Mutating a minibinder against an imm11 family protein

Our target is an imm11 family protein from Marinomonas sp. 15G1-11.

Target sequence: MCAVDVDNVYDFSKFFGQTYMVSQKFKDIVESIEPGVHDFIHFYLMDNMKNKIADYYFFSCKNIIDSINPNVGGLERRHVDLKEDCADYYYGARPADENNQVLFKEKLDGKACFYELHWKEEYIFITDEVYQKIQQAGLKPLRFGCKFKEQSMS

Starting minibinder sequence: QDEFDPGKNSVYAFEPEHHIFDIETLRALLKNVFTKEELRKLLKRAEKDPKDEYDKIVIEIIKELLA

Predicted starting complex, target first:
């Protein structure tokens, strides 16, 4: 039985692997930008008395985008052993170059969220439009690990 | 106040909290919320790179449900 404290019901949290648990408000924001793209599987959180605590969704992001400008931000390729991987390397940045990375804006057009093809797979990215809507809705608690700037290709 | 301009030219990576369920809750969620086909897809991806002991427990439960 799930023992979930009501005060700890997060709008975005990790369940397992690249599957997350999200609130209805979070789902509505993502769907307002890209309806029908991502996987959402509804469930109820229940207390020990089988009372519904919250509506939740298992969420899997379906976008994988090659979006990083490789010529800026002090990026270094770190090759990985290819066995069944989509990418043969990931980027890392020197500490002095943290937060200097840029993504090509045209690659992100119309997207709410995505995995970057050459960045750590454990991170899911959200676009600025989603970030603004999350802030306006006061969603809790969301922590962000890194920030990338957008730049036009043209 | 942070002078970072998050609104115009930024893309954000999440650093999520990890919600840990007990085994009985995990089993009930996996059995009742996911179809067998969804469990097969979840298992295939998870077996490539289990990150910790929790992932291994979830994998074992999925295998039991698919048996």
């Amino acid at each position: 039985m799930c023992a979930v404290d009501v005060d700890n019901v997060y709008d975005f949290s990790k369940f397992f692997g690249q599957t997350y648990m999200v609130s209805q408000k979070f789902k509505d924001i993502v769907e307002s930008i890209e309806p029908g793209v991502h996987d959402f599987i509804h469930f109820y959180l229940m207390d020990n008395m089988k009372n519904k605590i919250a509506d939740y969704y298992f969420f899997s992001c379906k976008n994988i985008i090659d979006s990083i400008n490789p010529n800026v931000g002090g990026l270094e390729r770190r090759h990985v052993d290819l066995k069944e991987d989509c990418a043969d390397y990931y980027y890392g940045a020197r500490p002095a170059d943290e937060n200097n990375q840029v993504l090509f804006k045209e690659k992100l057009d119309g997207k709410a969220c995505f995995y970057e093809l050459h960045w750590k797979e454990e991170y899911i990215f959200i676009t600025d439009e989603v970030y603004q809507k999350i802030q306006q809705a006061g969603l809790k608690p969301l922590r962000f690990g890194c920030k990338f700037k957008e730049q036009s290709m043209s | 106040q942070d002078e970072f301009d998050p609104g115009k030219n930024s893309v954000y990576a999440f650093e999520p909290e990890h919600h840990i369920f007990d085994i009985e809750t995990l089993r009930a969620l996996l059995k009742n919320v996911f179809t067998k086909e969804e469990l097969r897809k979840l298992l295939k991806r998870a077996e490539k790179d289990p990150k910790d002991e929790y992932d291994k427990i979830v994998i074992e439960i999925i295998k039991e449900l698919l048996a």

Nothing here is measured: every structure and every effect on binding is a computed prediction.

1. We begin with T25L, in the binder's first helix, where Thr25 only grazes the target's Cys2. This variant's predicted binding is weaker than that of the starting sequence, which remains our working design. The complex cannot be modelled with confidence, so we have no new contacts to inspect. Perhaps this peripheral site offers a leucine too little burial.

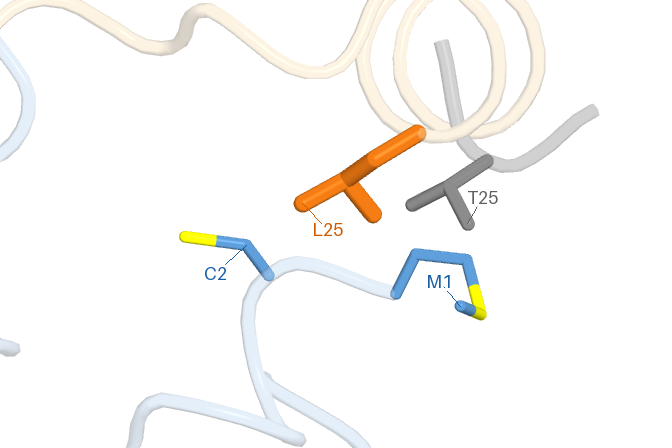
T25L near target Met1 and Cys2, with the old side chain in gray, the new one in orange and target residues in blue. In every panel, a dashed line is a polar contact in that particular model; the text counts only contacts that most of the models share.

2. Next come L29R and Y54F together. Leu29, in the binder's first helix, rests against target Phe43 and Phe58, while Tyr54, in its third, brushes target Phe15. The variant shows far poorer predicted binding and is set aside. Its placement is uncertain. Pushing a charge into a hydrophobic patch is a plausible cause, but we cannot separate the two mutations.

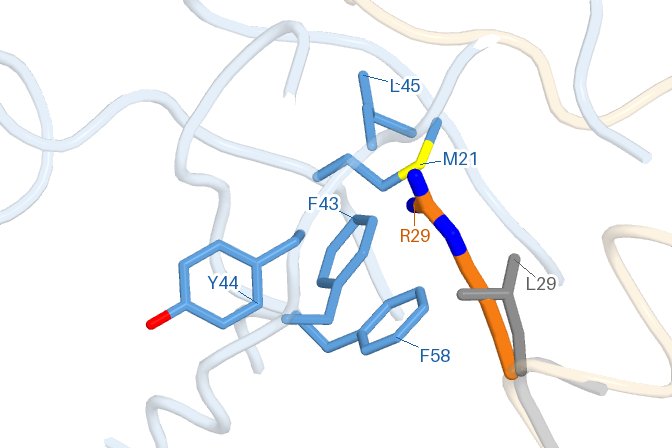
L29R, with the variant laid onto the earlier design's pose, among target Met21, Phe43, Tyr44, Leu45 and Phe58.

3. S10I takes us to the binder's strand, where Ser10 makes glancing contact with target Thr127, Asp128, Phe148 and Glu150. The mutation leaves the binder's predicted hold looser, and we keep serine. No reliable arrangement emerges. Isoleucine generally suits strands, so the trouble may lie in the partly polar surroundings.

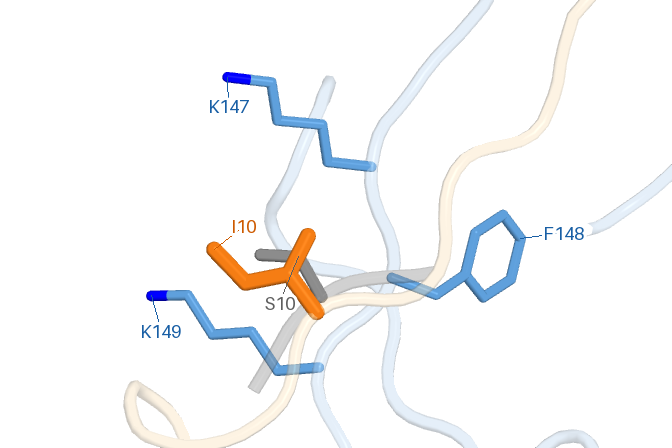
S10I beside target Lys147, Phe148 and Lys149.

4. S10F replaces that same lightly engaged serine with an aromatic ring. Here the computed binding is weaker than that of the working design, which stands. Again there is no trustworthy structure, but two differently shaped hydrophobic residues both do worse, suggesting that nonpolar bulk is unwelcome here.

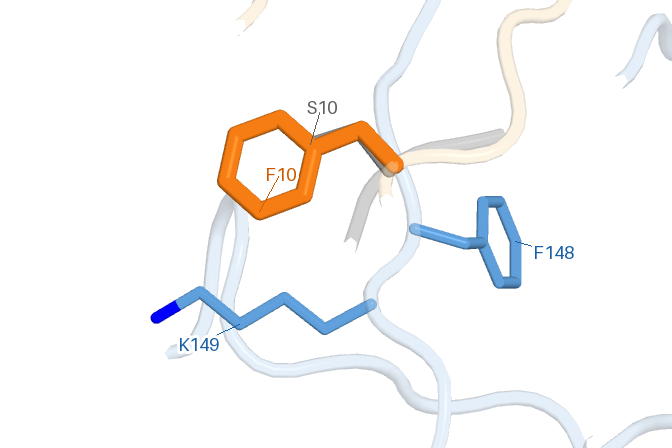
S10F beside target Phe148 and Lys149.

5. D22M changes a binder loop residue, Asp22, that has no lasting contact with the target. The variant shows much poorer predicted binding, and aspartate stays. The binder cannot be placed reliably, and contacts do not explain the loss. One possibility is that the aspartate helps organize the binder's own loop ahead of the first helix.

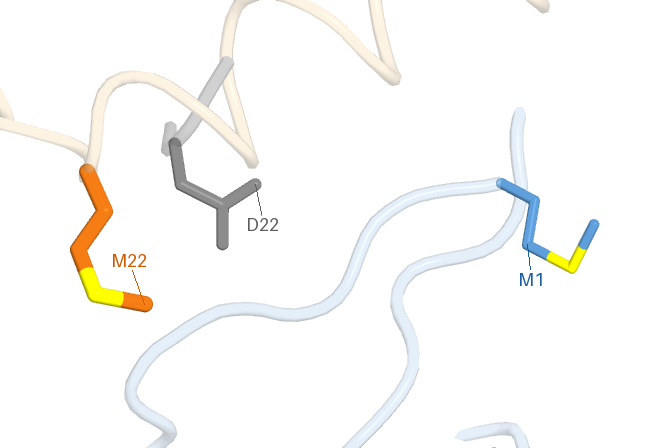
D22M with target Met1.

6. Now we pair H18D with D55N. The binder's loop residue His18 lies against target Lys14 and hydrogen bonds to the backbone of target Phe15; Asp55, in the third helix, touches target Phe16. The pair leaves the modelled hold looser and is dropped. Without a dependable structure, we can only suspect that the shorter aspartate fails to replace histidine's contacts, despite the nearby positive charge. Either mutation could be responsible.

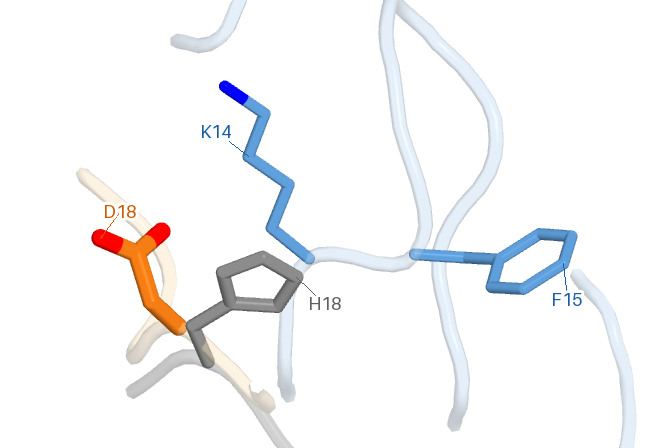
H18D next to target Lys14 and Phe15.

7. L29I swaps the binder leucine that meets target Phe43 and Phe58 for its isomer. Predicted binding is stronger than before, and this becomes the working design. Ile29 keeps target Phe58 and trades Phe43 for Phe15, while binder Asp55 gains a hydrogen bond to the backbone of target Gly17. Branching closer to the backbone probably fits this aromatic patch better while preserving its hydrophobic character.

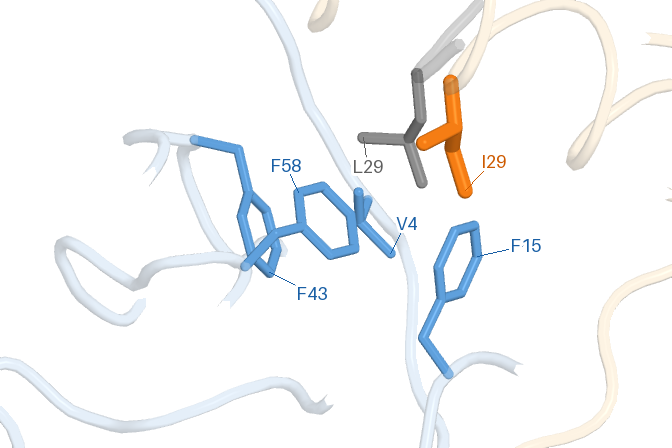
L29I among target Val4, Phe15, Phe43 and Phe58.

8. A13S and E17P arrive together. In the binder's strand, Ala13 contacts target Tyr123, Phe125 and Cys146 and pairs with the backbone of Gly145 and Cys146. In the following loop, Glu17 touches target Tyr10 and shares a backbone hydrogen bond with target Lys14. The variant shows better predicted binding, so both mutations join L29I in the working design. Those backbone bonds persist. Ser13 keeps its packing only with target Phe125 but adds a hydrogen bond to the Cys146 backbone, and Pro17 meets target Ser13 as well as Tyr10. Binder Tyr12 and Pro16 lose packing against target Ile126 and Lys14, respectively. The added hydroxyl, a stiffer loop, or both may account for the gain.

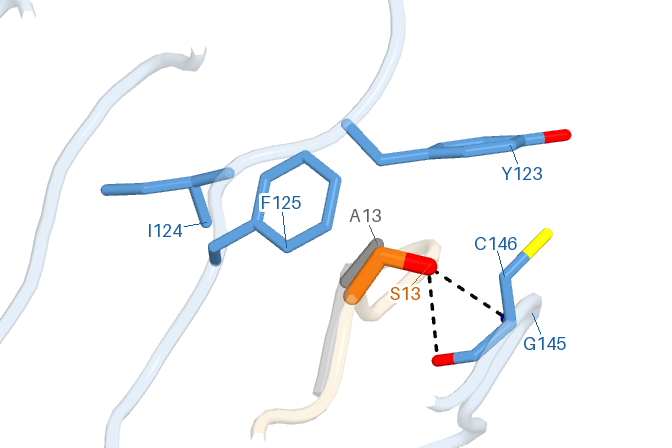
A13S with target Tyr123, Ile124, Phe125, Gly145 and Cys146.

9. I29E puts an acid where binder Ile29 nestles against target Phe15 and Phe58. It leaves the predicted hold far looser, so isoleucine stays. No convincing complex forms in the prediction. Burying a carboxylate among aromatic rings is probably costly, a reading that also fits the earlier variant with arginine here.

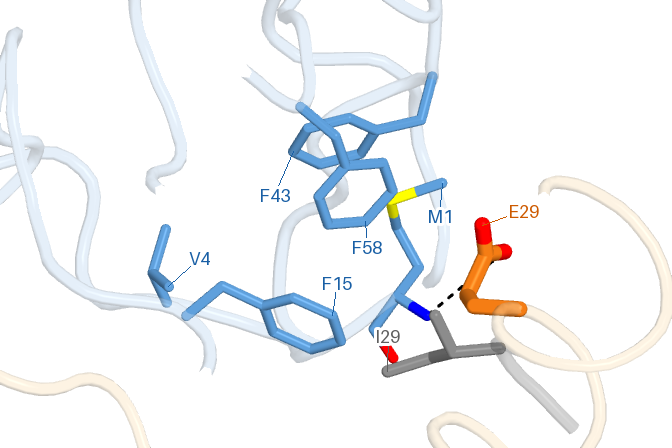
I29E near target Met1, Val4, Phe15, Phe43 and Phe58.

10. Consider P16E with R45S. The binder's loop residue Pro16 sits against target Phe12, Ser13 and Tyr20. Arg45, in its second helix, currently forms a salt bridge with target Asp39 and a hydrogen bond with Ser60. This variant's computed binding is weaker than that of the working design, and we keep neither mutation. Glu16 retains target Phe12 and Tyr20 but loses Ser13, while Ser45 exchanges the arginine's partners for a hydrogen bond to target Gln18. Binder Glu15 also parts from target Tyr123. Lost loop rigidity or the lost charge pair could each contribute.

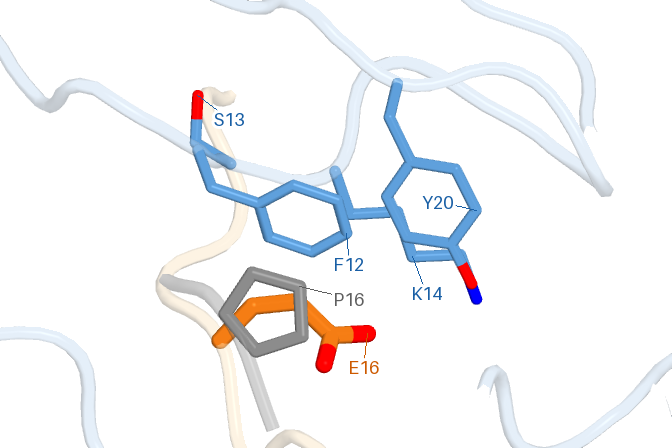
P16E with target Phe12, Ser13, Lys14 and Tyr20.

11. S10K returns to binder Ser10, which now shares a backbone hydrogen bond with target Asp128 and touches Lys147. The variant shows essentially unchanged predicted binding, and the working design keeps serine. Lys10 preserves that bond, adds another to the backbone of target Phe148, and leans on Asp128 instead of Lys147; binder Val11 loses contact with target Glu150. A long side chain seems acceptable if its tip is polar, although isoleucine and phenylalanine were tried on an earlier design.

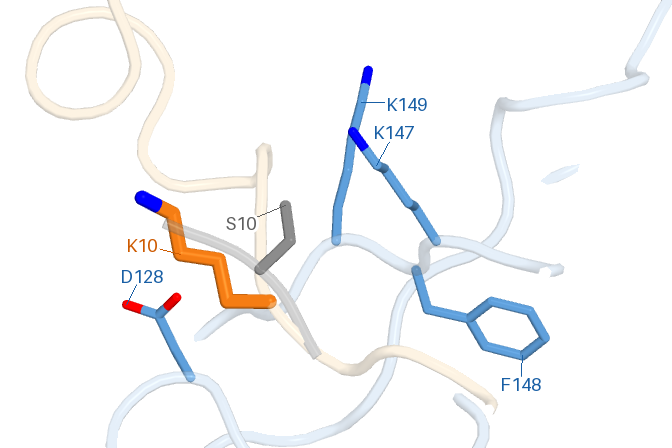
S10K beside target Asp128, Lys147, Phe148 and Lys149.

12. F34Y and E38K alter two binder residues that touch target Ile41. Glu38 is in the second helix; Phe34, in the preceding loop, also contacts target Phe15 and Phe58. Together they leave the expected hold looser and are not carried forward. Both new residues still reach Ile41, and Tyr34 keeps Phe58 but loses Phe15. The hydroxyl may displace the ring from this hydrophobic patch, though the charge reversal could matter too.

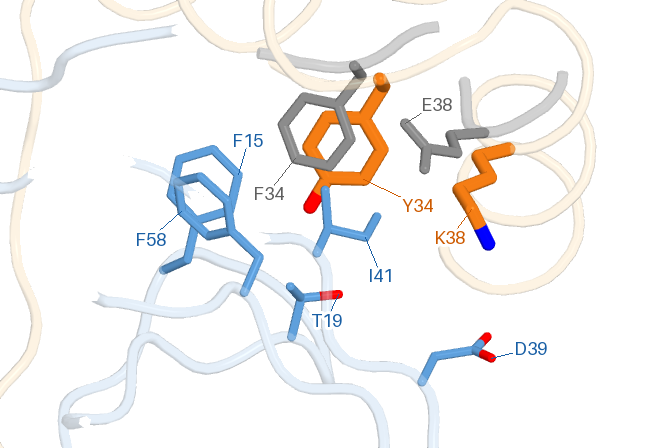
F34Y and E38K with target Phe15, Thr19, Asp39, Ile41 and Phe58.

13. E47A trims Glu47 in the binder's second helix, whose backbone hydrogen bonds to target Lys83. Binding is predicted to be weaker than that of the working design, so glutamate remains. Ala47 makes no persistent target contact, and binder Tyr54 and Asp55 lose their links to target Phe16 and Gly17. Since alanine could make the same backbone bond, an indirect shift of the helices is a possible explanation.

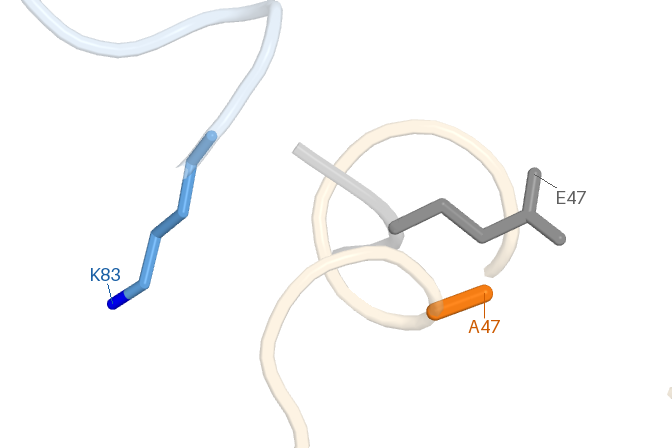
E47A with target Lys83.

14. V58N introduces an amide in the binder's third helix, where Val58 presses against target Phe16. The variant shows far poorer predicted binding and is discarded. Its docking is too uncertain to read. Asparagine likely weakens the hydrophobic seat for that ring and may also destabilize the helix.

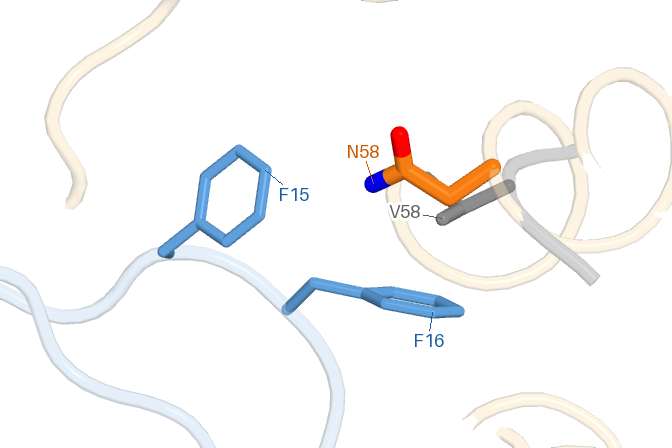
V58N near target Phe15 and Phe16.

15. F21L changes the binder's loop residue Phe21, which spans target Val4, Phe15 and Met21. It leaves the computed hold much looser, and we retain phenylalanine. Of those partners, Leu21 reaches only Phe15. Hydrophobicity alone appears insufficient here: the broad ring seems necessary to cover the patch.

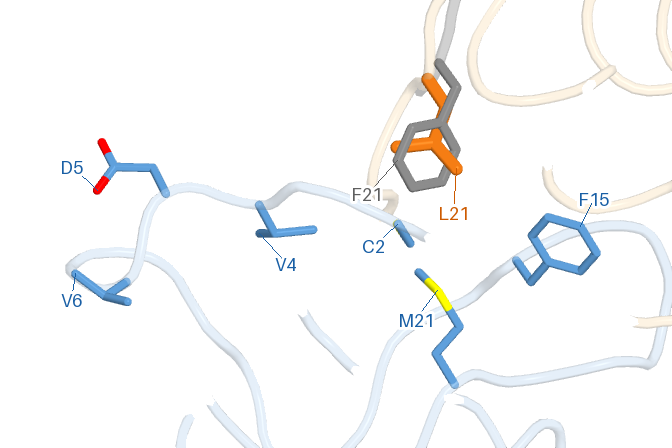
F21L among target residues including Val4, Phe15 and Met21.

16. F14M lies in the binder's strand, where Phe14 occupies a pocket of target Phe12, Phe26, Ile124, Ile126, Leu142 and Phe144 and pairs with the Ile124 backbone. This variant's predicted binding is far stronger, and it becomes the working design. Met14 gives up Phe26 and Leu142 but keeps the rest. Nearby, binder Tyr12 regains packing with target Ile126, binder Ser13 adds a hydrogen bond to the target's Gly145 backbone, and binder Glu15 moves its salt bridge from target Arg143 to Arg94 while losing Tyr123. Flexible methionine may let the whole strand settle more comfortably, even though it touches less of the pocket.

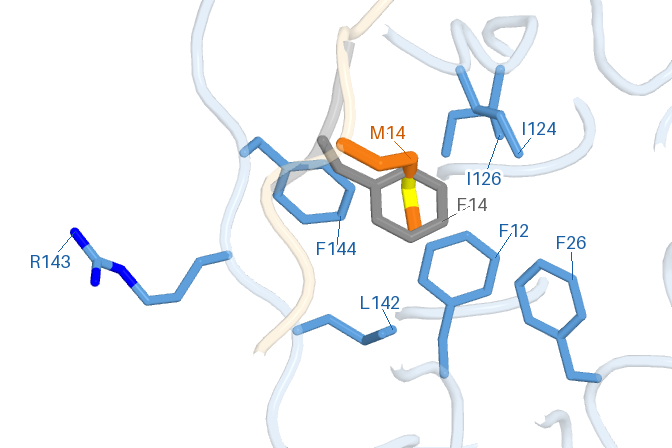
F14M with target Phe12, Phe26, Ile124, Ile126, Leu142, Arg143 and Phe144.

17. H18R revisits binder His18, still lying against target Lys14 and bonded to the backbone of target Phe15. The variant shows poorer predicted binding, so histidine stays. Arg18 still touches Lys14 but brings a like charge close to it and loses the hydrogen bond; binder Ile29 also loses target Phe15. Repulsion may contribute, yet the earlier pair containing aspartate also did worse, so histidine's shape and hydrogen bond may be what counts.

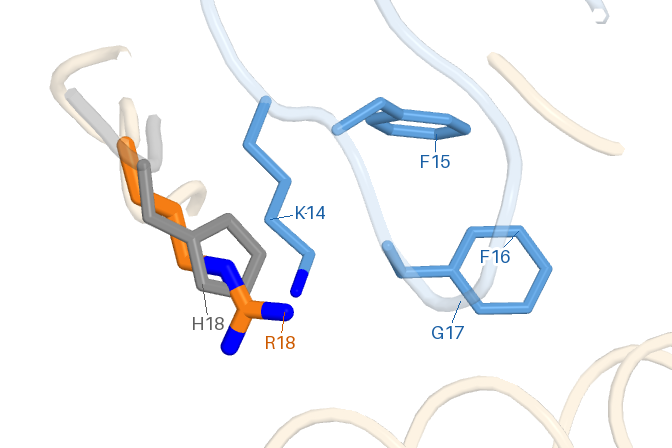
H18R beside target Lys14, Phe15, Phe16 and Gly17.

The best design overall carries A13S, F14M, E17P and L29I, and is predicted to bind far better than the starting minibinder, with a confidently modelled interface.

Final sequence: QDEFDPGKNSVYSMEPPHHIFDIETLRAILKNVFTKEELRKLLKRAEKDPKDEYDKIVIEIIKELLA

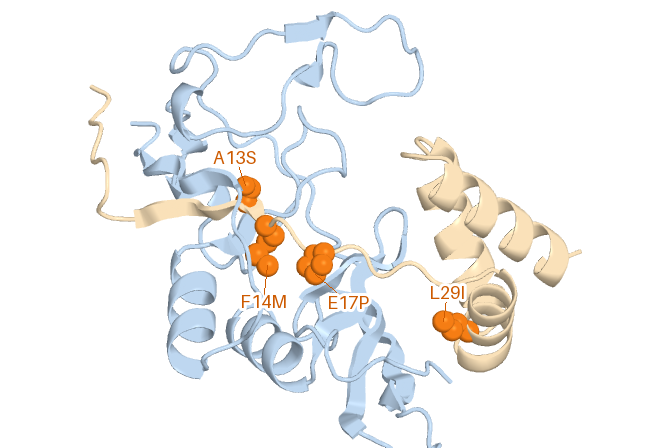
The whole final complex, with the target in pale blue, the binder in pale orange and side chains that differ from the start as orange spheres.

So what does this target want? The predictions favor a binder strand, positions 9 to 14, whose backbone pairs with the target's along Ile124 to Asp128 and Gly145 to Glu150. Binder Val11 and Tyr12 supply packing, and position 14 does better with flexible methionine than with phenylalanine. Serine at 13 and proline at 17 are favored as a pair. In the binder's adjoining loop, the predictions support keeping Pro16, a hydrogen-bonding histidine at 18 and an aromatic ring at 21.

They also favor hydrophobic cover for the target's aromatic residues: binder Ile29 and Phe34 against target Phe15 and Phe58, and binder Val58 with its helical neighbors around target Phe16. They argue against charge at binder positions 18 and 29, a polar amide at 58, and added hydrophobic bulk at 10 or 25. Finally, they favor retaining binder Asp22 and Glu47, which appear to matter despite little direct contact with the target.